The surface this nanobody covers is built from helical stretches and adjoining loops of its target, a ParB/Sulfiredoxin domain-containing protein from Microbacteriaceae. Every structure and binding outcome here is a prediction, with no experimental measurement behind it.

Target sequence: MLWHPDPAAHDYDAAASYLALTIRAKDARRIADRLRAAKSTSFKAKDILRASALPLLPRDNPDVAKQLGRIAVGEPLSPCLIVRGDLAGGRPAQIADGYHRVCASNYIDEDADIPVRIVGL

Starting nanobody: QVQLVESGGGLVQPGGSLRLSCVASGFTGIIVYSNWFRQAPGKEREFVAGVLEVLDMTYYADSVKGRFTVSRDDAKNTVYLQMNSLKPEDTGVYYCKRLYLRENLVLWGQGTQVTVSS

The two are predicted to dock like this:
């Protein structure tokens, strides 16, 4: 699979909007700024889903199917944005942006490395 | 050395048919996709048809839907493009392209000429 080297600018806004459902908007924007400045790393699709306690969405889910179609024709995917979980506190990791790309990538290879930016809360 | 070799091109009348083959030799690995592209003189390469191999899902450009069919023979490491109801607009050099998962390796073939003329 092909990946852009960096997330699109609007992906950080999407991440902040997602996080603002569960934390103060000011703190969500701060996390998005930290994600923008974070280094790229990678994790396996299956590990991201498990650490996030999220299901593998069906491949006929419209948004998963859209990502599979992009992979099929050789279009690069944007890296994912993740907020690190807290094992001691029982909080799972959060896929702040890229859940459907994680699902699509898992269908291709559950062991494939997904490029991410990840920060703590 | 890893190679993709296209064959089966030629000169055909409008309404005719051709079957292109793309044979891969050398390296084997998990294939993400095997795609056909074409390039007419003076134009950019464009996606024609392909298969997302791990999921056995096929995709077609709107301009070829219903006329072209992609298929494969895994035993021969070969991908086919069956082209029916050919039009002059289908004229061009047809390339096969393959992506290998683990290597993140993109391969292109050398191309095969398809000419559709009266």
């Amino acid at each position: 699979m092909l990946w852009h080297p960096d997330p699109a600018a609007h992906d950080y806004d999407a991440a902040a909007s997602y996080l603002a459902l569960t934390i103060r908007a000011k703190d969500a924007r701060r996390i998005a700024d930290r994600l923008r400045a974070a280094k790229s790393t990678s994790f396996k699709a299956k590990d991201i889903l498990r650490a996030s306690a999220l299901p593998l969405l069906p491949r006929d889910n419209p948004d998963v199917a859209k990502q599979l179609g992009r992979i099929a024709v050789g279009e690069p995917l944007s890296p994912c944005l993740i907020v690190r979980g807290d094992l001691a506190g029982g909080r799972p990791a959060q896929i702040a942006d890229g859940y459907h790309r994680v699902c699509a990538s898992n269908y291709i290879d559950e062991d494939a490395d997904i490029p991410v930016r990840i920060v703590g809360l | 050395q890893v190679q993709l070799v296209e064959s089966g091109g030629g000169l055909v009348q409008p309404g005719g048919s051709l079957r292109l083959s793309c044979v891969a030799s050398g390296f084997t690995g998990i294939i993400v996709y095997s795609n056909w592209f074409r390039q007419a003189p003076g134009k950019e390469r464009e996606f024609v048809a392909g298969v997302l191999e791990v999921l056995d899902m096929t995709y077609y450009a709107d301009s070829v839907k219903g006329r072209f069919t992609v298929s494969r023979d895994d035993a021969k490491n070969t991908v086919y493009l069956q082209m029916n109801s050919l039009k002059p607009e289908d004229t061009g050099v047809y390339y096969c392209k393959r992506l290998y998962l683990r290597e993140n390796l993109v391969l292109w073939g050398q191309g095969t000429q398809v000419t559709v003329s009266s």

Numbering is sequential along each chain, without an antibody numbering scheme. Substitutions are always in the nanobody, and each design is made from, and compared with, the parent sequence, meaning the best so far.

We begin with leucine 55 to alanine, in CDR2, where the leucine rests against target Leu68 and Tyr107. The variant is predicted to associate far less readily than the parent sequence. No reliable pose emerges, probably because a methyl group cannot cover that hydrophobic patch.

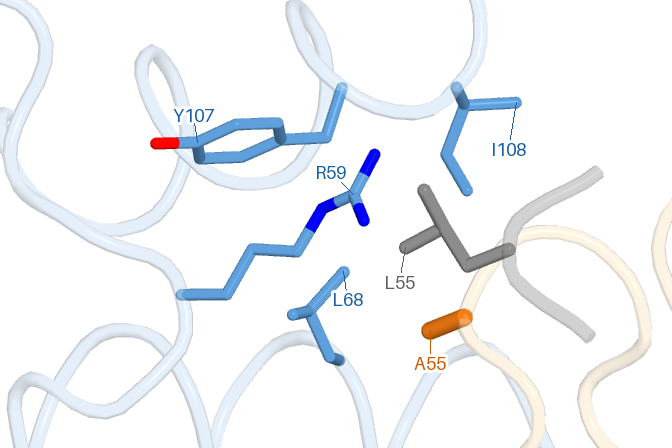
Leucine 55 to alanine near target Leu68 and Tyr107, with the old side chain gray, the new one orange and target residues blue. These views use one predicted model apiece and draw its polar contacts as dashes; the text goes by what most predictions agree on, which may be fewer bonds.

Leucine 55 to valine shortens the same side chain less drastically. All told, the modelled variant binds more weakly. Val55 keeps Tyr107 and meets target Arg59, adding a backbone hydrogen bond, but loses Leu68, which suggests that reach matters.

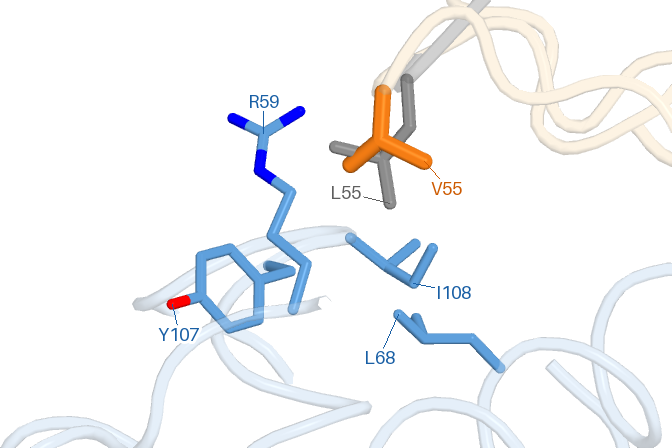
Leucine 55 to valine beside target Arg59, Leu68 and Tyr107.

The next design pairs leucine 52 to phenylalanine with leucine 101 to lysine. Leu52, in CDR2, contacts target Leu68, Ala72 and Ile108, while Leu101, in CDR3, lies against target Asp109. The pair appears to impair predicted binding severely, leaving no dependable pose. The ring may crowd its site, but the lysine could also be responsible.

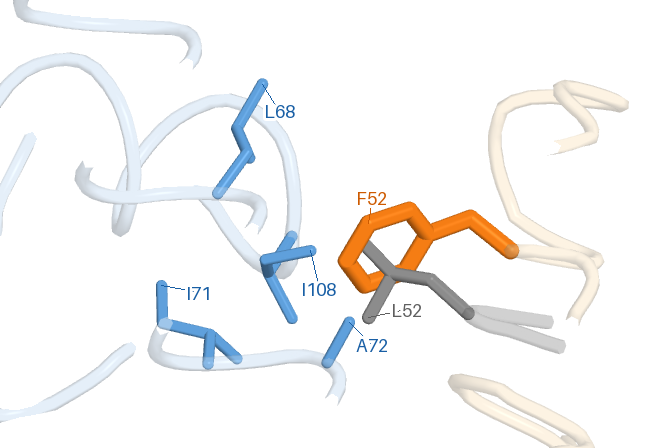
Leucine 52 to phenylalanine among target Leu68, Ile71, Ala72 and Ile108.

Leucine 55 to arginine puts a charge where the leucine meets target Leu68 and Tyr107. This variant is expected to fall far short of the parent sequence in binding. Its placement is uncertain; a positive group plausibly suits neither the hydrophobic patch nor the target's nearby Arg59.

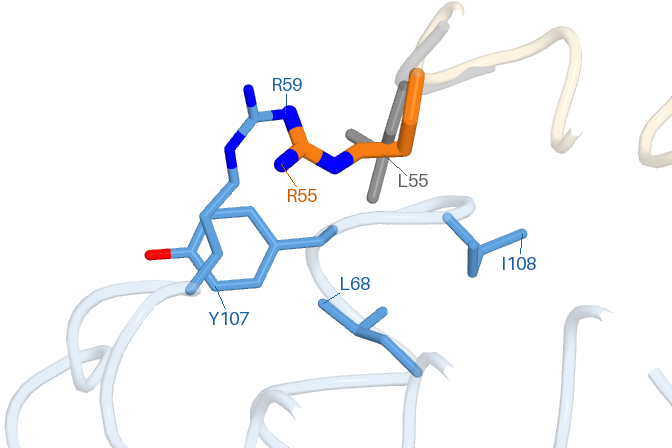
Leucine 55 to arginine, overlaid on the parent pose, near target Arg59, Leu68 and Tyr107.

Leucine 52 to glutamine comes with valine 54 to threonine, making polar two CDR2 residues that touch target Ile108. Per the model, binding moves sharply downward, and no convincing complex forms. Lost hydrophobic packing is a reasonable guess, though the two effects cannot be separated.

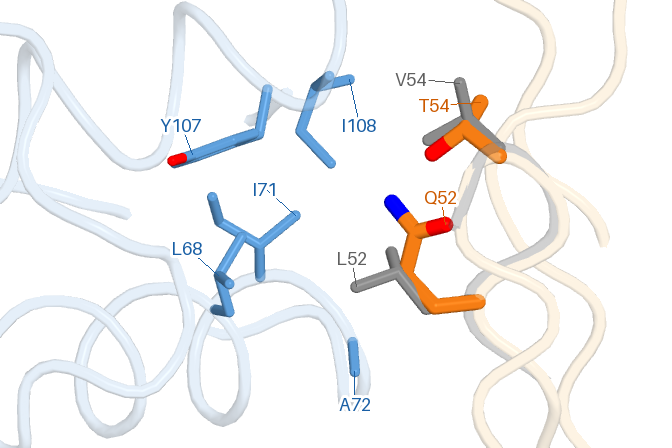
Leucine 52 to glutamine and valine 54 to threonine, overlaid on the parent pose, near target Leu68, Ala72 and Ile108.

Valine 54 to isoleucine and leucine 55 to tyrosine enlarge the residues lying on target Ile108 and on Leu68 and Tyr107, respectively. Predicted binding strength shrinks greatly. The model settles on no pose, perhaps because the added bulk does not fit.

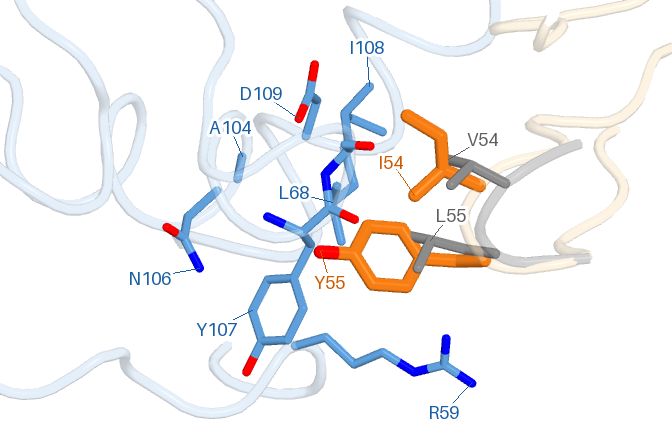
Valine 54 to isoleucine and leucine 55 to tyrosine, overlaid on the parent pose, near target Leu68, Tyr107 and Ile108.

Valine 54 to isoleucine, at the Ile108 contact, is now combined with lysine 97 to serine, at a CDR3 position with no lasting target contact. The variant is predicted to associate more readily and becomes the parent sequence. Ile54 still touches Ile108, Ser97 makes no steady contact, and nanobody Val106 gains target Leu2. CDR3 may sit differently, but neither substitution can be credited alone.

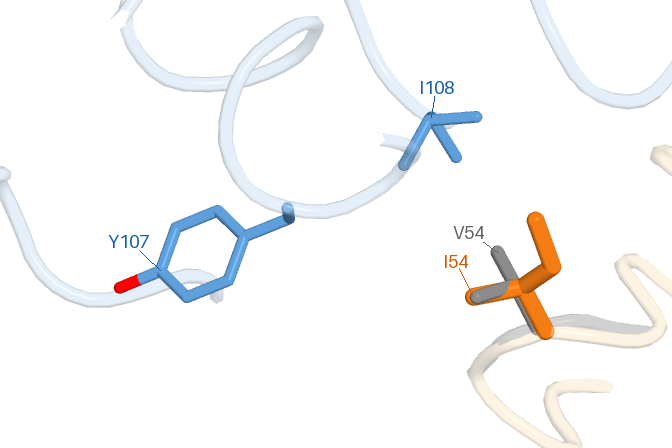
Valine 54 to isoleucine beside target Tyr107 and Ile108.

Isoleucine 54 to glutamine places a polar side chain on target Ile108. All told, the modelled variant binds more strongly, and it becomes the parent sequence. Gln54 keeps the Ile108 contact. Nanobody Val32 gains target Met1 and Leu52 gains target Leu68 and Ile71, although nanobody Asn104 loses a hydrogen bond to the Met1 backbone. A flexible, unbranched side chain may let its neighbors settle closer.

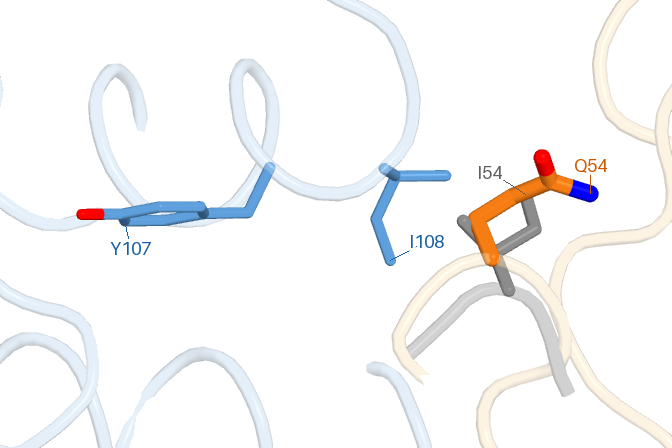
Isoleucine 54 to glutamine beside target Tyr107 and Ile108.

Leucine 52 to lysine is tested with leucine 55 to isoleucine. Leu52 now nestles among target Leu68, Ile71, Ala72 and Ile108, and Leu55 still spans Leu68 and Tyr107. Together they appear to impair computed binding badly, with no trustworthy pose. Burying a charge is likely costly, and isoleucine's different branching may contribute.

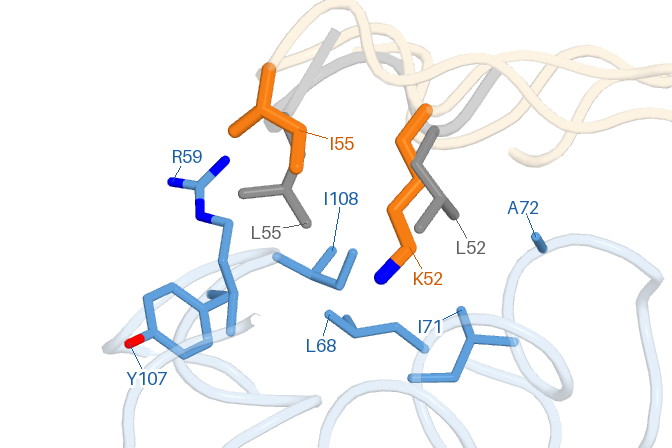
Leucine 52 to lysine and leucine 55 to isoleucine, overlaid on the parent pose, near target Leu68, Ile71, Ala72 and Tyr107.

Tyrosine 59 to leucine removes a CDR2 ring that lies over target Gly69 and Ala72. The variant is expected to fall short of the parent sequence in binding. Leu59 retains only Ala72, while nanobody Leu55 gains target Arg59 and nanobody Met57 gains Leu68. A flat ring probably covers these small helix residues better.

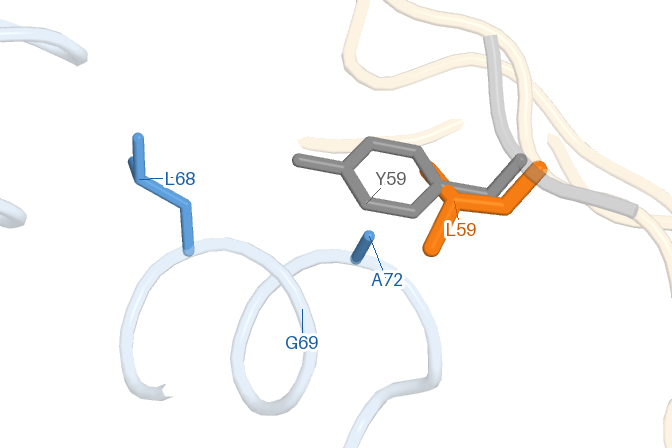
Tyrosine 59 to leucine beside target Leu68, Gly69 and Ala72.

Leucine 55 to phenylalanine offers target Leu68 and Tyr107 a larger hydrophobic partner. Per the model, binding moves steeply downward. Phe55 touches target Arg59 and Tyr107 but misses Leu68. Nanobody Val32 and Leu99 lose target Met1, and Leu52 loses Ile71. Shape evidently matters as well as hydrophobicity.

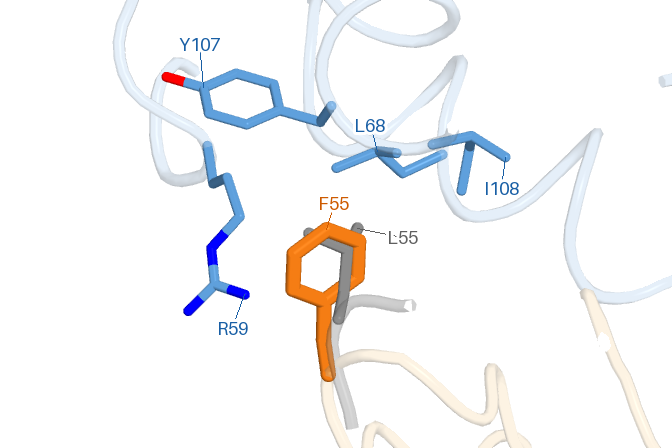
Leucine 55 to phenylalanine beside target Arg59, Leu68 and Tyr107.

Isoleucine 30 to leucine alters a CDR1 residue that grazes target Asp109, while tyrosine 59 to lysine replaces the ring over Gly69 and Ala72. Predicted binding strength shrinks markedly. Leu30 now rests on Asp109 and Leu55 reaches target Arg59, but Lys59 trades the ring's partners for Val73. Uncovering the helix may be the cost, though neither substitution is isolated.

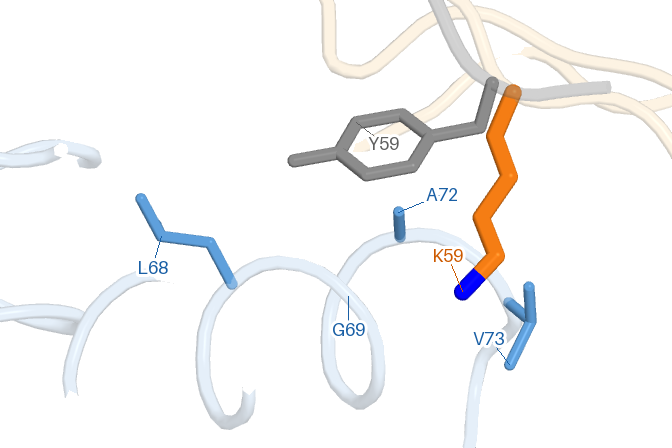
Tyrosine 59 to lysine near target Gly69, Ala72 and Val73.

Leucine 99 to isoleucine moves a branch point in a CDR3 residue that contacts target Met1 and Leu2. The variant is predicted to associate far less readily than the parent sequence. No credible pose remains to explain why, though branching next to the backbone might distort the loop.

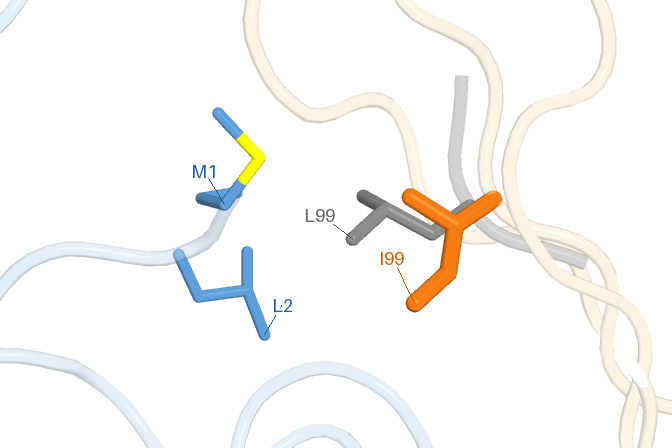
Leucine 99 to isoleucine, overlaid on the parent pose, near target Met1 and Leu2.

Tyrosine 33 to asparagine removes a CDR1 ring from target Gly74, and tyrosine 59 to phenylalanine trims the hydroxyl from the ring over Gly69 and Ala72. All told, the modelled variant binds more weakly. Phe59 keeps its partners, and Asn33 hydrogen bonds to the backbone of target Ile71 and Ala72. Nanobody Tyr100 and Leu101 form backbone hydrogen bonds with Met1, and Leu101 reaches target Ala112, but Val106 loses Leu2. The new bonds seemingly fail to repay the lost packing.

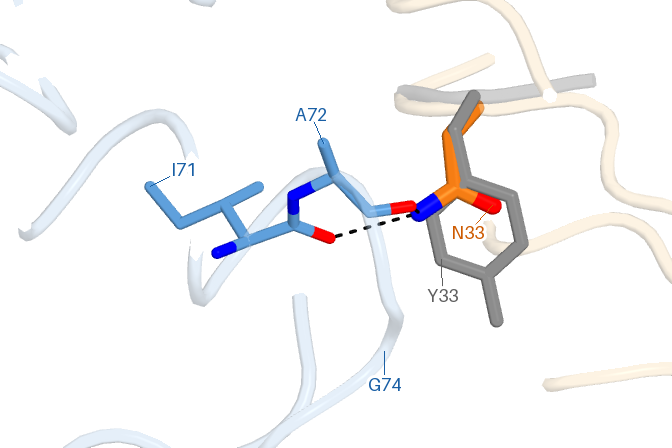
Tyrosine 33 to asparagine beside target Ile71, Ala72 and Gly74.

Asparagine 104 to aspartate adds a charge to a CDR3 residue that only brushes target Met1 and Leu2. It appears to impair predicted binding heavily. The nanobody shifts, and Asp104 holds no lasting target contact. Such slight original contacts do not explain so large an effect.

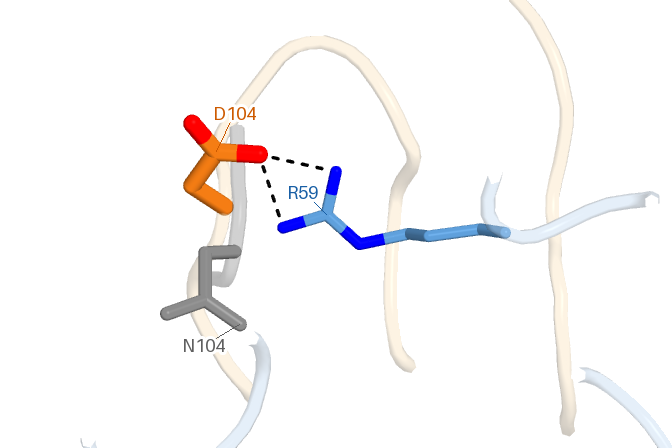
Asparagine 104 to aspartate, with the parent overlaid on the new pose and target Arg59 drawn.

Asparagine 35 to leucine removes a CDR1 hydrogen bond to the backbone of target Ala72, while glutamine 54 to arginine adds charge beside Ile108. The variant is expected to bind far less well than the parent sequence, and its pose is unresolved. Leucine cannot replace that bond, but the arginine may also contribute.

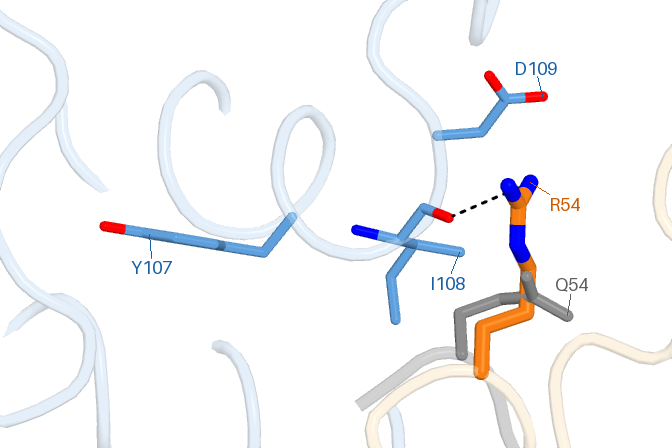
Glutamine 54 to arginine near target Tyr107, Ile108 and Asp109.

Glutamine 54 to isoleucine, on target Ile108, accompanies valine 106 to isoleucine, on target Leu2. Per the model, binding moves far downward. Each new residue keeps its partner, but Val32 and Leu99 lose Met1, and Leu52 loses Ile71. This fits the earlier preference for glutamine at 54, although Ile106 may add to the loss.

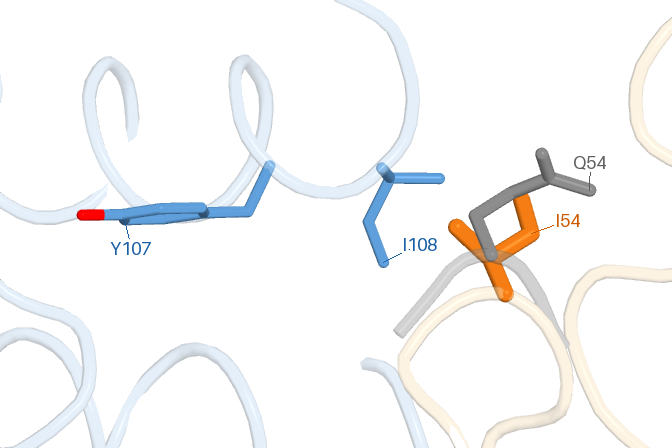
Glutamine 54 to isoleucine beside target Tyr107 and Ile108.

Glutamine 54 to serine and leucine 55 to proline reshape the CDR2 stretch facing target Ile108, Leu68 and Tyr107. Predicted binding strength shrinks substantially. Those contacts survive, Ser54 hydrogen bonds to the Tyr107 backbone, and Pro55 meets target Arg59 with packing and a backbone hydrogen bond, while Val32 loses Met1. The contacts hardly account for the drop; proline may strain the loop.

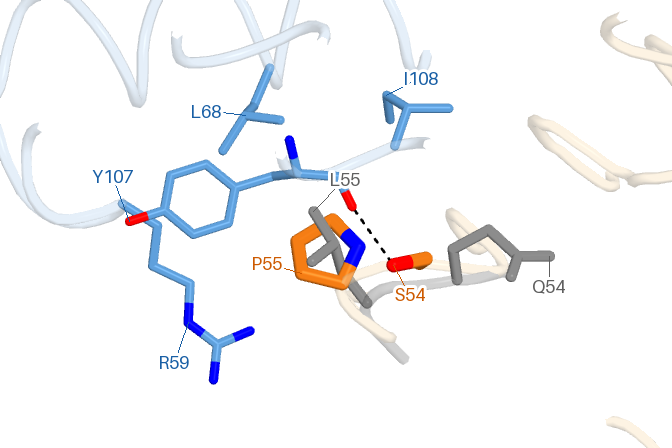
Glutamine 54 to serine and leucine 55 to proline near target Arg59, Leu68, Tyr107 and Ile108.

The best design overall carries valine 54 to glutamine and lysine 97 to serine. It is predicted to bind far better than the starting nanobody, with a confidently modelled interface.

Final sequence: QVQLVESGGGLVQPGGSLRLSCVASGFTGIIVYSNWFRQAPGKEREFVAGVLEQLDMTYYADSVKGRFTVSRDDAKNTVYLQMNSLKPEDTGVYYCSRLYLRENLVLWGQGTQVTVSS

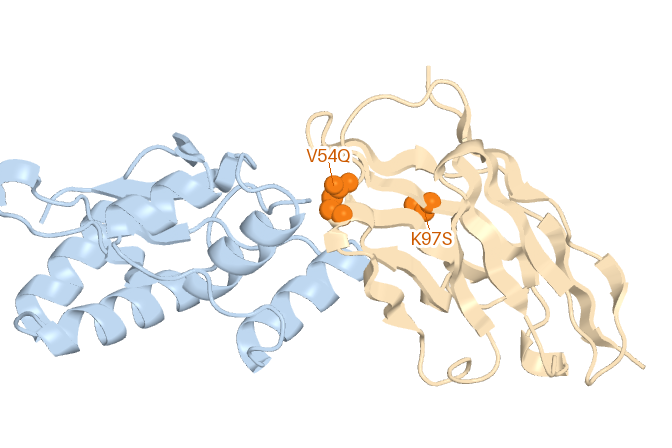
The final complex, with the target pale blue, the nanobody pale orange and side chains that differ from the start as orange spheres.

For this target, the predictions favor leucines at nanobody positions 52 and 55, covering the helical patch of Leu68, Ile71, Ala72, Tyr107 and Ile108. At 54, glutamine is preferred to isoleucine, while Ser97 is supported only as part of a pair. Aromatic rings at 33 and 59 seem suited to target Gly74, Gly69 and Ala72, with framework Phe47 on Val73 and Asn35 bonding to the Ala72 backbone. Nonpolar Val32, Leu99, Leu101 and Val106 cover the target's Met1 and Leu2, and nanobody Arg102 forms a salt bridge with target Asp109.

The predictions argue against shrinking, enlarging or charging Leu55, and against isoleucine at 99 or aspartate at 104. Replacing Leu52 also looks risky, though it is never tested alone. Above all, they disfavor trading well-fitted hydrophobic packing for extra hydrogen bonds.